The binder covered a patch of a DUF488 domain-containing protein from Anaerovibrio where a long loop, rich in nonpolar residues, lay beside a short strand and parts of several helices. Charged side chains were scattered around this surface.

Target sequence: MIYVSRYANPELRKGLYTPVRISIGTPKWPLGYILAGEIKELMPFGLKDIGDIEEFKQRYFNRLDRYGVDLIQNRLDCFTQYGRDVVLLCYEDIRKGPADWCHRTMFAEWWKLRTGELIGELKDESKFKKAQPKESNWVELPLF

The starting minibinder, 70 residues long: NNYYPDFDYQTPEFMKAFVKAGDFYAEALKLKEAGDMEGFKKVVDEAFSESEKNKYYKLLLELFLKQILQ

This is the structural model for those sequences.
């Protein structure tokens, strides 16, 4: 099974998963678990300065399409073929609201569109504070 | 750092060792939390004895044991 999550999700410290980085940078704090590796093809290189979520998503999907399903499946297989659930990781706590979006949900959407397979958000039972809206220009995300 | 610094993360040899070290972590942690320190010591000793021929597994055991003993 493949999931996506934020790094700080305490479920990851149970030792039940293969945690894999898909953010450009690495966490600056001790996670309480060891990363198995990374998948560079899923990282949003060159896209981090795009603030418009719809432009970001379009460019991210174009990149994934350029790699193609077979290549990305091969990268995932490097981790999934050993009988332990894999979790693809980046930073944002998407529970806070639409302004706290992350490319991990765009990857999950793209994967469903191209393969029909579901990649879900790993359960996160930590406490959080919902972001308070100051302006009403939020864009609804397809996988929220 | 949250990575293992001296190896290729994506090789079959590394990944087999990573999963095996994770199984050790889950068992050792359970025994320690249950207060079964004889069982904990046995599991740790058996894992490290087995690790002598596998550089990835030995180093991953050291990292995972450090997480348990912190």
């Amino acid at each position: 099974m493949i999931y996506v999550s934020r790094y700080a999700n305490p479920e990851l410290r149970k030792g039940l998963y293969t945690p894999v980085r898909i953010s450009i940078g690495t966490p600056k704090w001790p996670l309480g678990y060891i990363l198995a590796g990374e998948i560079k093809e899923l990282m949003p290189f060159g896209l981090k300065d795009i603030g418009d979520i719809e432009e970001f998503k379009q460019r991210y999907f174009n990149r994934l399409d350029r790699y193609g399903v077979d290549l990305i499946q091969n990268r995932l297989d490097c981790f999934t073929q050993y009988g332990r659930d894999v979790v693809l990781l980046c930073y944002e706590d998407i529970r806070k609201g639409p302004a706290d979006w992350c490319h991990r949900t765009m990857f999950a959407e793209w994967w469903k569109l191209r393969t029909g397979e579901l990649i879900g958000e790993l359960k996160d039972e930590s406490k959080f504070k919902k972001a308070q809206p100051k302006e009403s220009n939020w864009v609804e995300l397809p996988l929220f | 750092n949250n990575y293992y610094p001296d190896f290729d993360y994506q090789t079959p040899e590394f990944m087999k060792a990573f999963v095996k070290a994770g199984d050790f972590y889950a068992e050792a942690l359970k025994l320690k939390e249950a207060g079964d320190m004889e069982g904990f010591k046995k599991v740790v000793d058996e894992a490290f004895s087995e690790s002598e021929k596998n550089k990835y597994y030995k180093l991953l055991l050291e990292l995972f044991l450090k997480q348990i003993l912190q």

All structures and effects described here were model predictions, and none was tested in an experiment. At each step, a script altered the best binder so far, the incumbent, and the variant replaced it only if it came out ahead.

The first step was M15W, in the binder's first helix, where methionine lay against target A36, F79 and Y82. For this binder, the change was predicted to hinder binding severely. No reliable pose emerged, perhaps because a rigid indole could not fit where a flexible chain had.

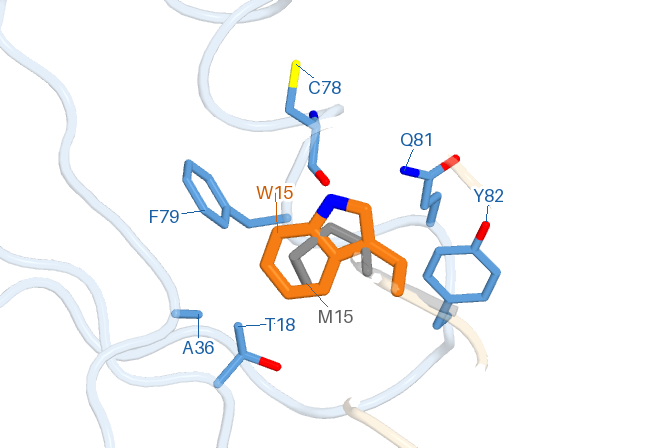
M15W near target A36, F79 and Y82, with the old side chain gray, the new one orange and target residues blue. Here and below, any dashes link polar atoms that lie close in one sampled model; only those that persist from model to model count as bonds in the text.

Next came F18Y+F64T. Binder F18 sat against target P19, I34, L35 and A36, while F64, in the third helix, also touched target I34. Predicted binding under this pair was impaired. Y18 kept the old contacts and added a hydrogen bond to the target's I34 backbone, but T64 lost touch. Either the lost packing or the cost of burying a hydroxyl could have outweighed that bond.

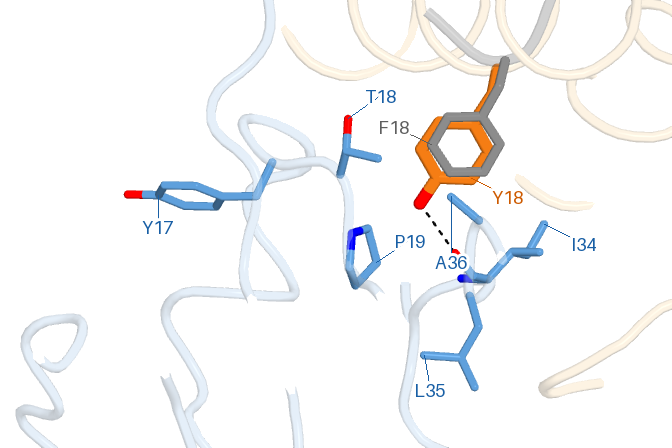
F18Y among target P19, I34, L35 and A36.

Y9E replaced a tyrosine in the binder's N-terminal loop that had no lasting target contact. The change was expected to raise affinity, and the variant became the incumbent. E9 made no lasting contact at this stage either, so contacts did not explain the gain.

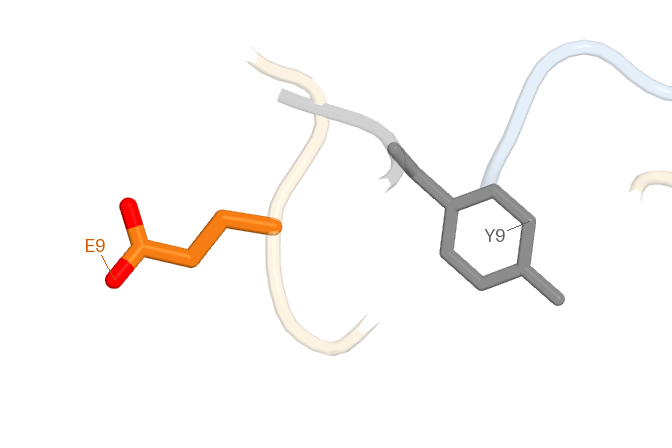
Y9E, with the old binder laid onto the new pose and no target residue near enough to draw.

N2I+F14V+F18L followed. Binder N2 hydrogen-bonded to the backbone of target W29 and L31, F14 grazed target A36, and F18 covered the target's nonpolar patch. Given these changes, the variant was expected to fall far short of the incumbent in binding. It had no dependable pose. Isoleucine cannot form an amide's side-chain hydrogen bonds, and two aromatic rings had also gone, so the cause could not be singled out.

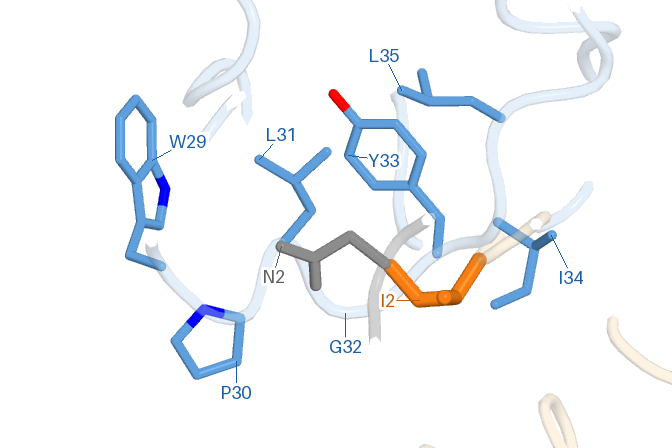
N2I beside target W29, P30 and L31, with the variant laid onto the earlier pose.

P12A altered a proline near the start of the binder's first helix that only brushed target Y82. In the model, it seemed strongly unfavorable to binding. Alanine still brushed that tyrosine, but the pose shifted and binder N2 lost its hold on target W29 and L31. Proline's rigidity may have helped position the preceding loop.

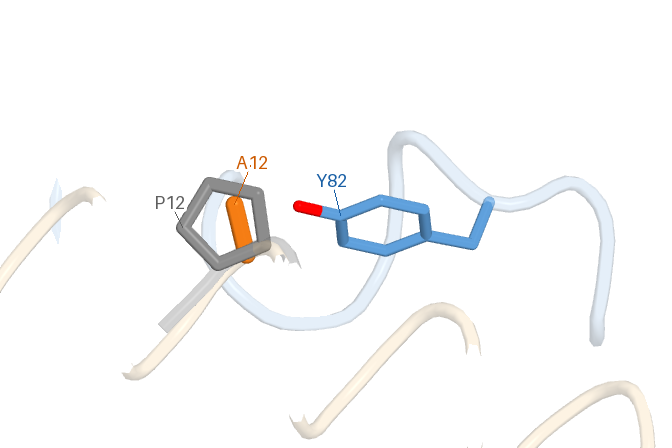
P12A next to target Y82.

Y4S shortened a binder loop residue in light contact with target I34 and L35. For this binder, it was computed to be about binding-neutral, and the incumbent stayed. S4 hydrogen-bonded to target R21 while binder Y3 lost its bond to that arginine, suggesting that the loop had traded comparable contacts.

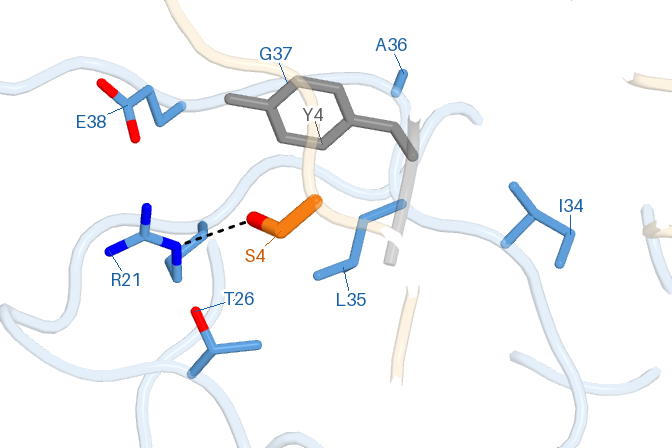
Y4S near target R21, I34 and L35.

V19T+G22H+D23S changed the binder's first helix, where the V19 backbone hydrogen-bonded to target R84, G22 skimmed target G15 and R84, and D23 formed a salt bridge with R84. Predicted binding was greatly impaired. T19 lay against the arginine, H22 met target G15, and S23 offered R84 a neutral hydrogen bond. Losing the charge pair was a plausible cause, though it was not tested alone.

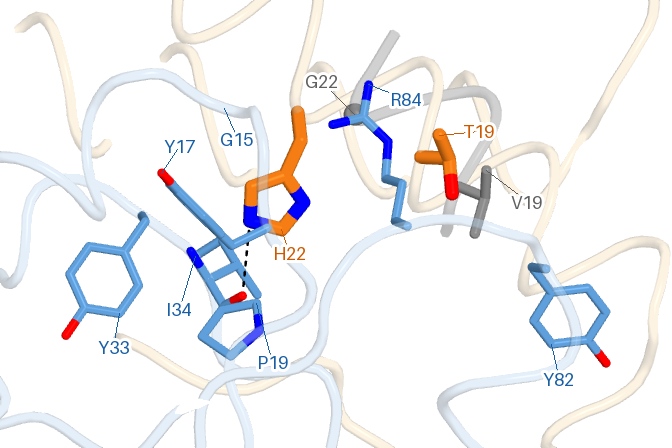
G22H and V19T near target G15, Y82 and R84.

In K16P+F64L, the binder's lysine had rested on target Y82 and its phenylalanine on target I34. The pair was expected to lower affinity. Both replacements kept their partners, yet the pose moved and binder N2 again let go of target W29 and L31. Proline lacks the backbone NH that helices rely on, so it may have distorted the first helix.

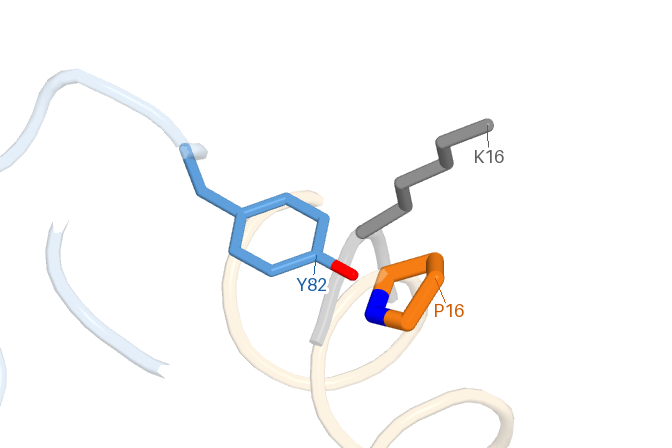
K16P beside target Y82.

Then came N1Q+Q67I+I68L. Binder N1 grazed target I34, Q67 touched target G32 and I34 and hydrogen-bonded to the G32 backbone, and I68 had no stable contact. The variant was expected to surpass the incumbent in binding, and it took over. I67 spread across target G32, Y33 and I34, while Q1 and L68 made no lasting contact. Nonpolar packing may have suited this stretch, although no change was isolated and binder Y3 lost several contacts.

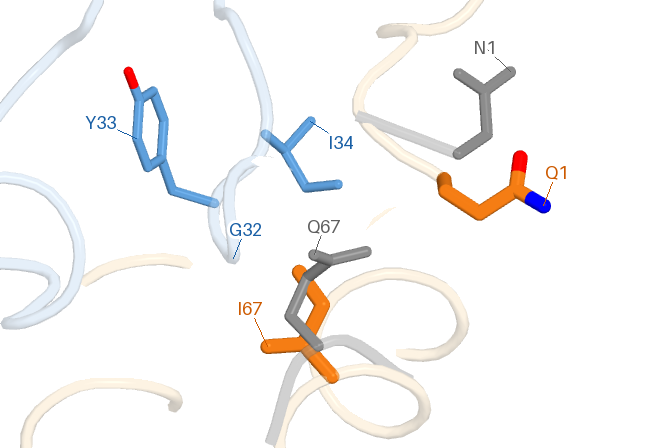
Q67I and N1Q near target G32, Y33 and I34.

Y4K+A26V was next. By then binder Y4 lay on target L35 and G37 and hydrogen-bonded to target E38, while A26 only skimmed target K14, G15 and L16. Placed in the incumbent, the pair seemed favorable to predicted binding and was kept. K4 merely grazed target T26, but V26 settled against target G15 and L16, and binder N2 gained a bond to the target's P27 backbone. Valine's extra bulk may have filled a gap.

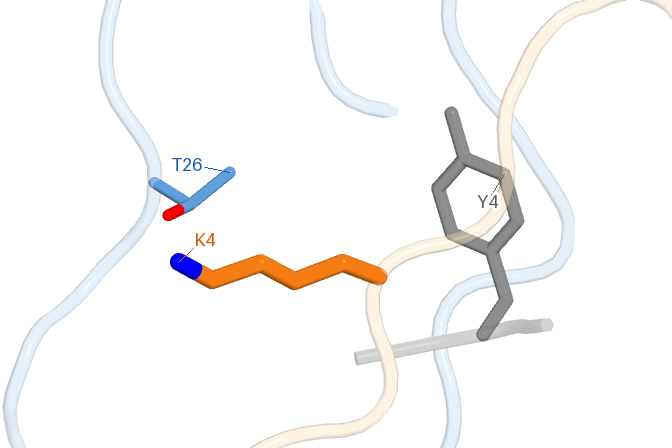
Y4K near target T26, with the old binder laid onto the new pose.

G22Q added a side chain where the binder's glycine had scarcely met target G15 and R84. For this binder, it was predicted to be roughly binding-neutral and was not adopted. Q22 hydrogen-bonded to the target's Y17 backbone, perhaps only replacing a bond to water.

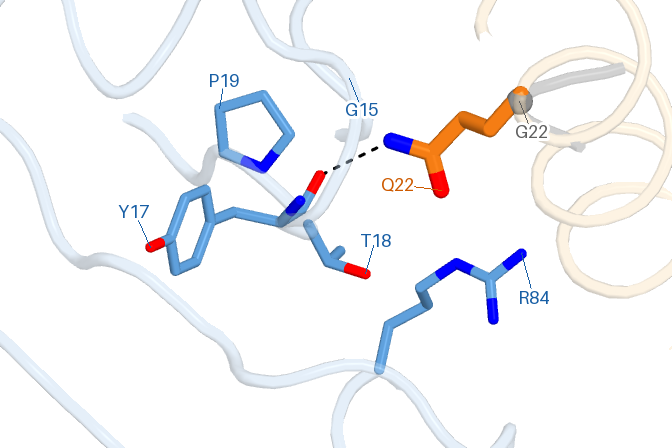
G22Q near target G15, Y17 and R84.

M15V+F18V shrank two binder residues that together spanned target T18, P19, I34, L35, A36, F79 and Y82. Modelled binding was sharply impaired. V15 still reached target F79 and Y82, but V18 retained only A36. Short, branched valines probably left this surface underfilled, and they also suit helices poorly.

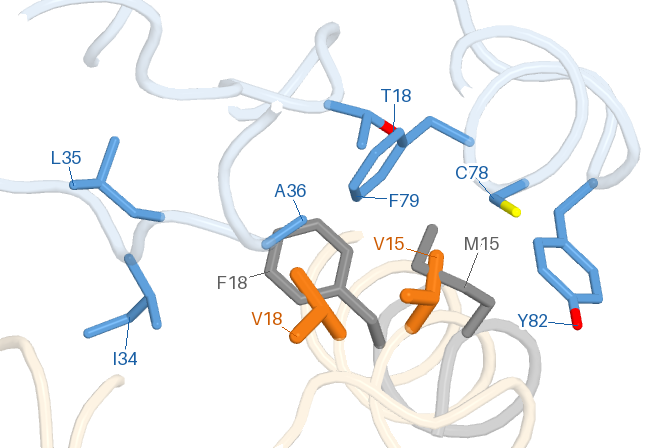
M15V and F18V facing target I34, L35, A36, F79 and Y82.

Y25E replaced a binder tyrosine that lay along target K14 and G15 and hydrogen-bonded to the target's R13 backbone. It was expected to lower affinity considerably. E25 made only glancing contact with G15. Despite the basic residues nearby, this site apparently needed the ring's packing and hydroxyl more than a negative charge.

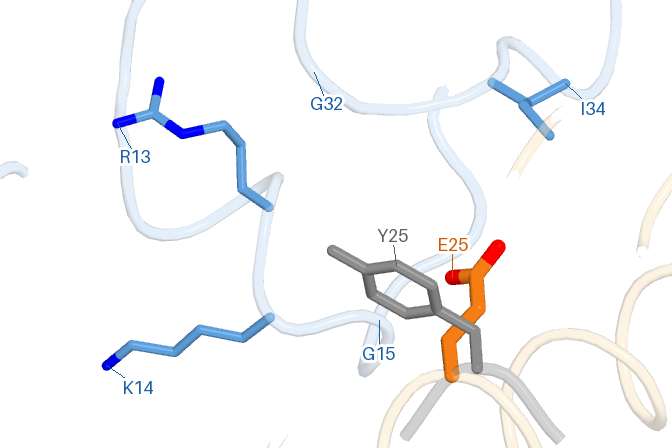
Y25E beside target R13, K14 and G15.

M15L+F18D+F64Y revisited the binder residues on target F79 and Y82, on the patch around target A36, and on target I34, respectively. The variant was expected to fall well short of the incumbent in binding. No trustworthy pose was found. Burying aspartate's charge against nonpolar residues was a likely problem, though the other changes may have contributed.

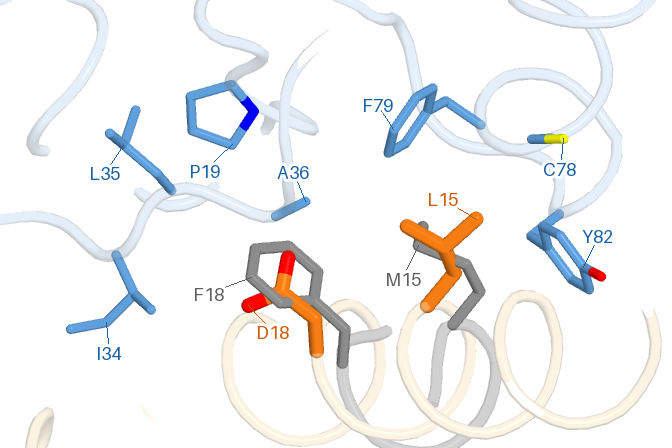
F18D and M15L near target P19, I34, A36, F79 and Y82, with the variant laid onto the earlier pose.

In K4Y+Q10P+L59M, binder K4 had grazed target T26, Q10 had rested on target F79, and L59 had no stable contact. The combination seemed favorable to binding in the model and became the incumbent. The restored Y4 lay against target T26, P27 and L35 and hydrogen-bonded to the P27 backbone. P10 touched target C78 and F79, binder F7 paired backbones with target E38, and M59 stayed clear. Proline may have stiffened the loop in a useful shape, and the tyrosine's return suggested that lysine had not driven the earlier gain.

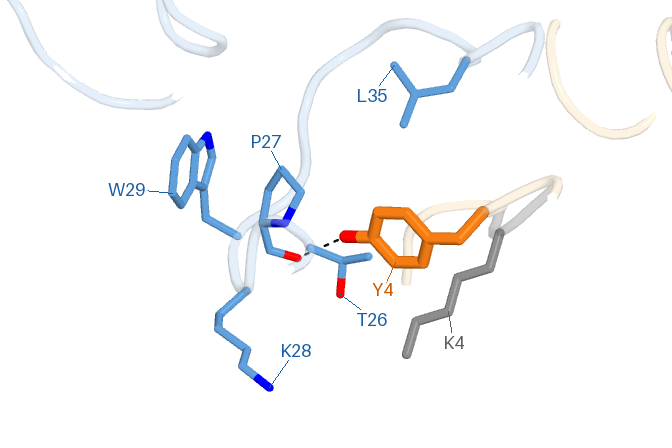
K4Y against target T26, P27 and L35.

N2P removed the binder amide that bonded to the backbone of target W29 and L31 and lay against P30 and L31. For this binder, it was predicted to hinder binding. P2 made no lasting contact, and binder Y4 lost target T26 and P27. Like isoleucine earlier, proline could not supply those hydrogen bonds, which probably anchored the loop.

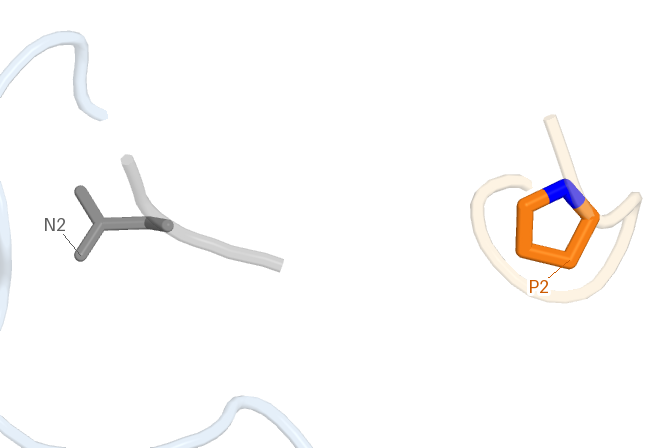
N2P, with the old binder laid onto the new pose and no target residue within drawing range.

F7N+D8R+I67Q involved the binder's backbone pairing with target E38, an aspartate close to the like-charged target E41, and the isoleucine on target G32, Y33 and I34. Predicted binding was impaired. N7 only brushed E38, R8 lay against target K40, and Q67 kept its packing and bonded to the target's Y33 backbone. Binder Y4 again lost target T26 and P27, so a disturbed loop may have been responsible.

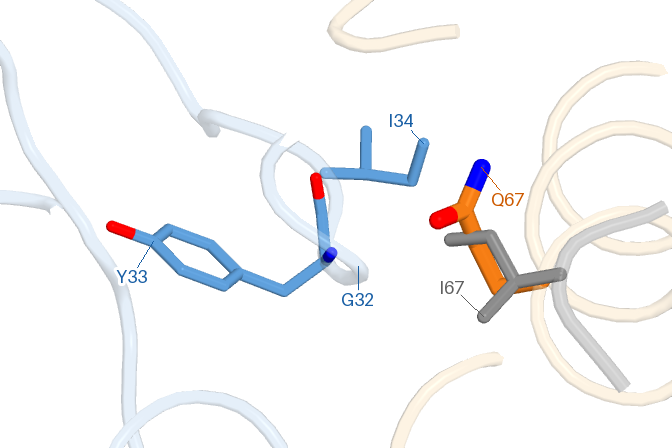
I67Q against target G32, Y33 and I34.

F7R+F14V replaced two binder phenylalanines, one paired through its backbone with target E38 and the other resting on target A36. The pair was expected to lower affinity. Neither new residue held a contact, and binder Y4 came away from target T26 and P27. The F7 ring may have supported the loop's shape, although F14V clouded that inference.

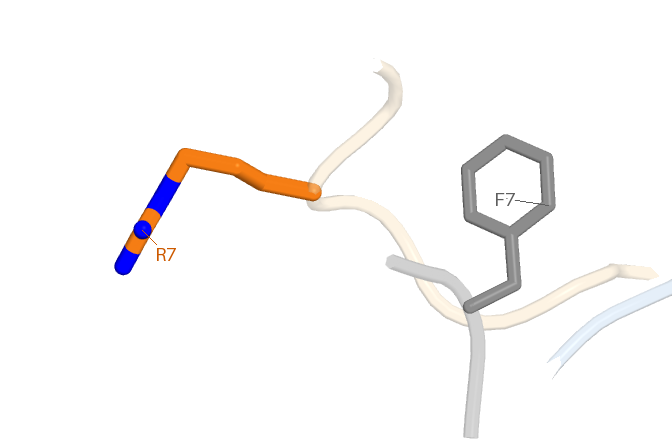
F7R, with the old binder laid onto the new pose and no target residue close enough to show.

The best design overall came from the K4Y+Q10P+L59M step and carried N1Q+Y9E+Q10P+A26V+L59M+Q67I+I68L relative to the start. It was predicted to bind far better than the starting binder, with a confidently modelled interface in which E9 now formed a salt bridge with target R75.

Its sequence: QNYYPDFDEPTPEFMKAFVKAGDFYVEALKLKEAGDMEGFKKVVDEAFSESEKNKYYKMLLELFLKILLQ

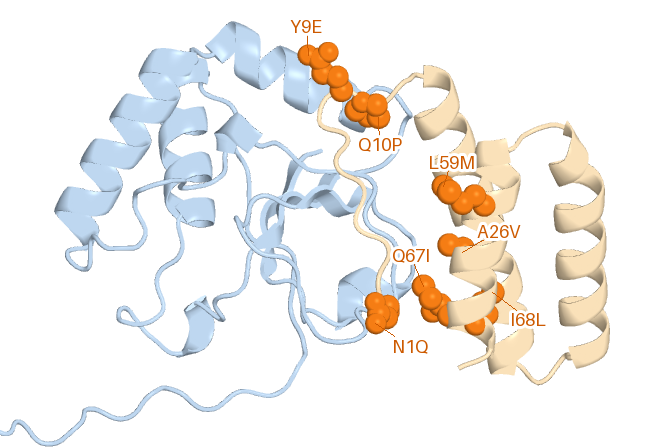
The whole final complex, with the target pale blue, the binder pale orange and side chains that differ from the start as orange spheres.

For this target, the predictions favored a nonpolar center, with binder F18 covering target P19 and I34 through A36, M15 on target F79 and Y82, and F64 and I67 around target I34. At the edges, they favored the binder's N2 amide against the target loop backbone, Y25 and V26 by target G15, and acidic residues at 9 and 23 facing target R75 and R84. The binder's loop did best with Y4, F7 and P10, followed by P12 in the helix, although the case for several of these positions rested on combined changes. The variants to avoid were those that resized or charged the central residues, put proline at binder position 2 or 16, removed it from 12, or gave up N2, D23 or Y25. An added hydrogen bond alone was not enough to improve predicted binding.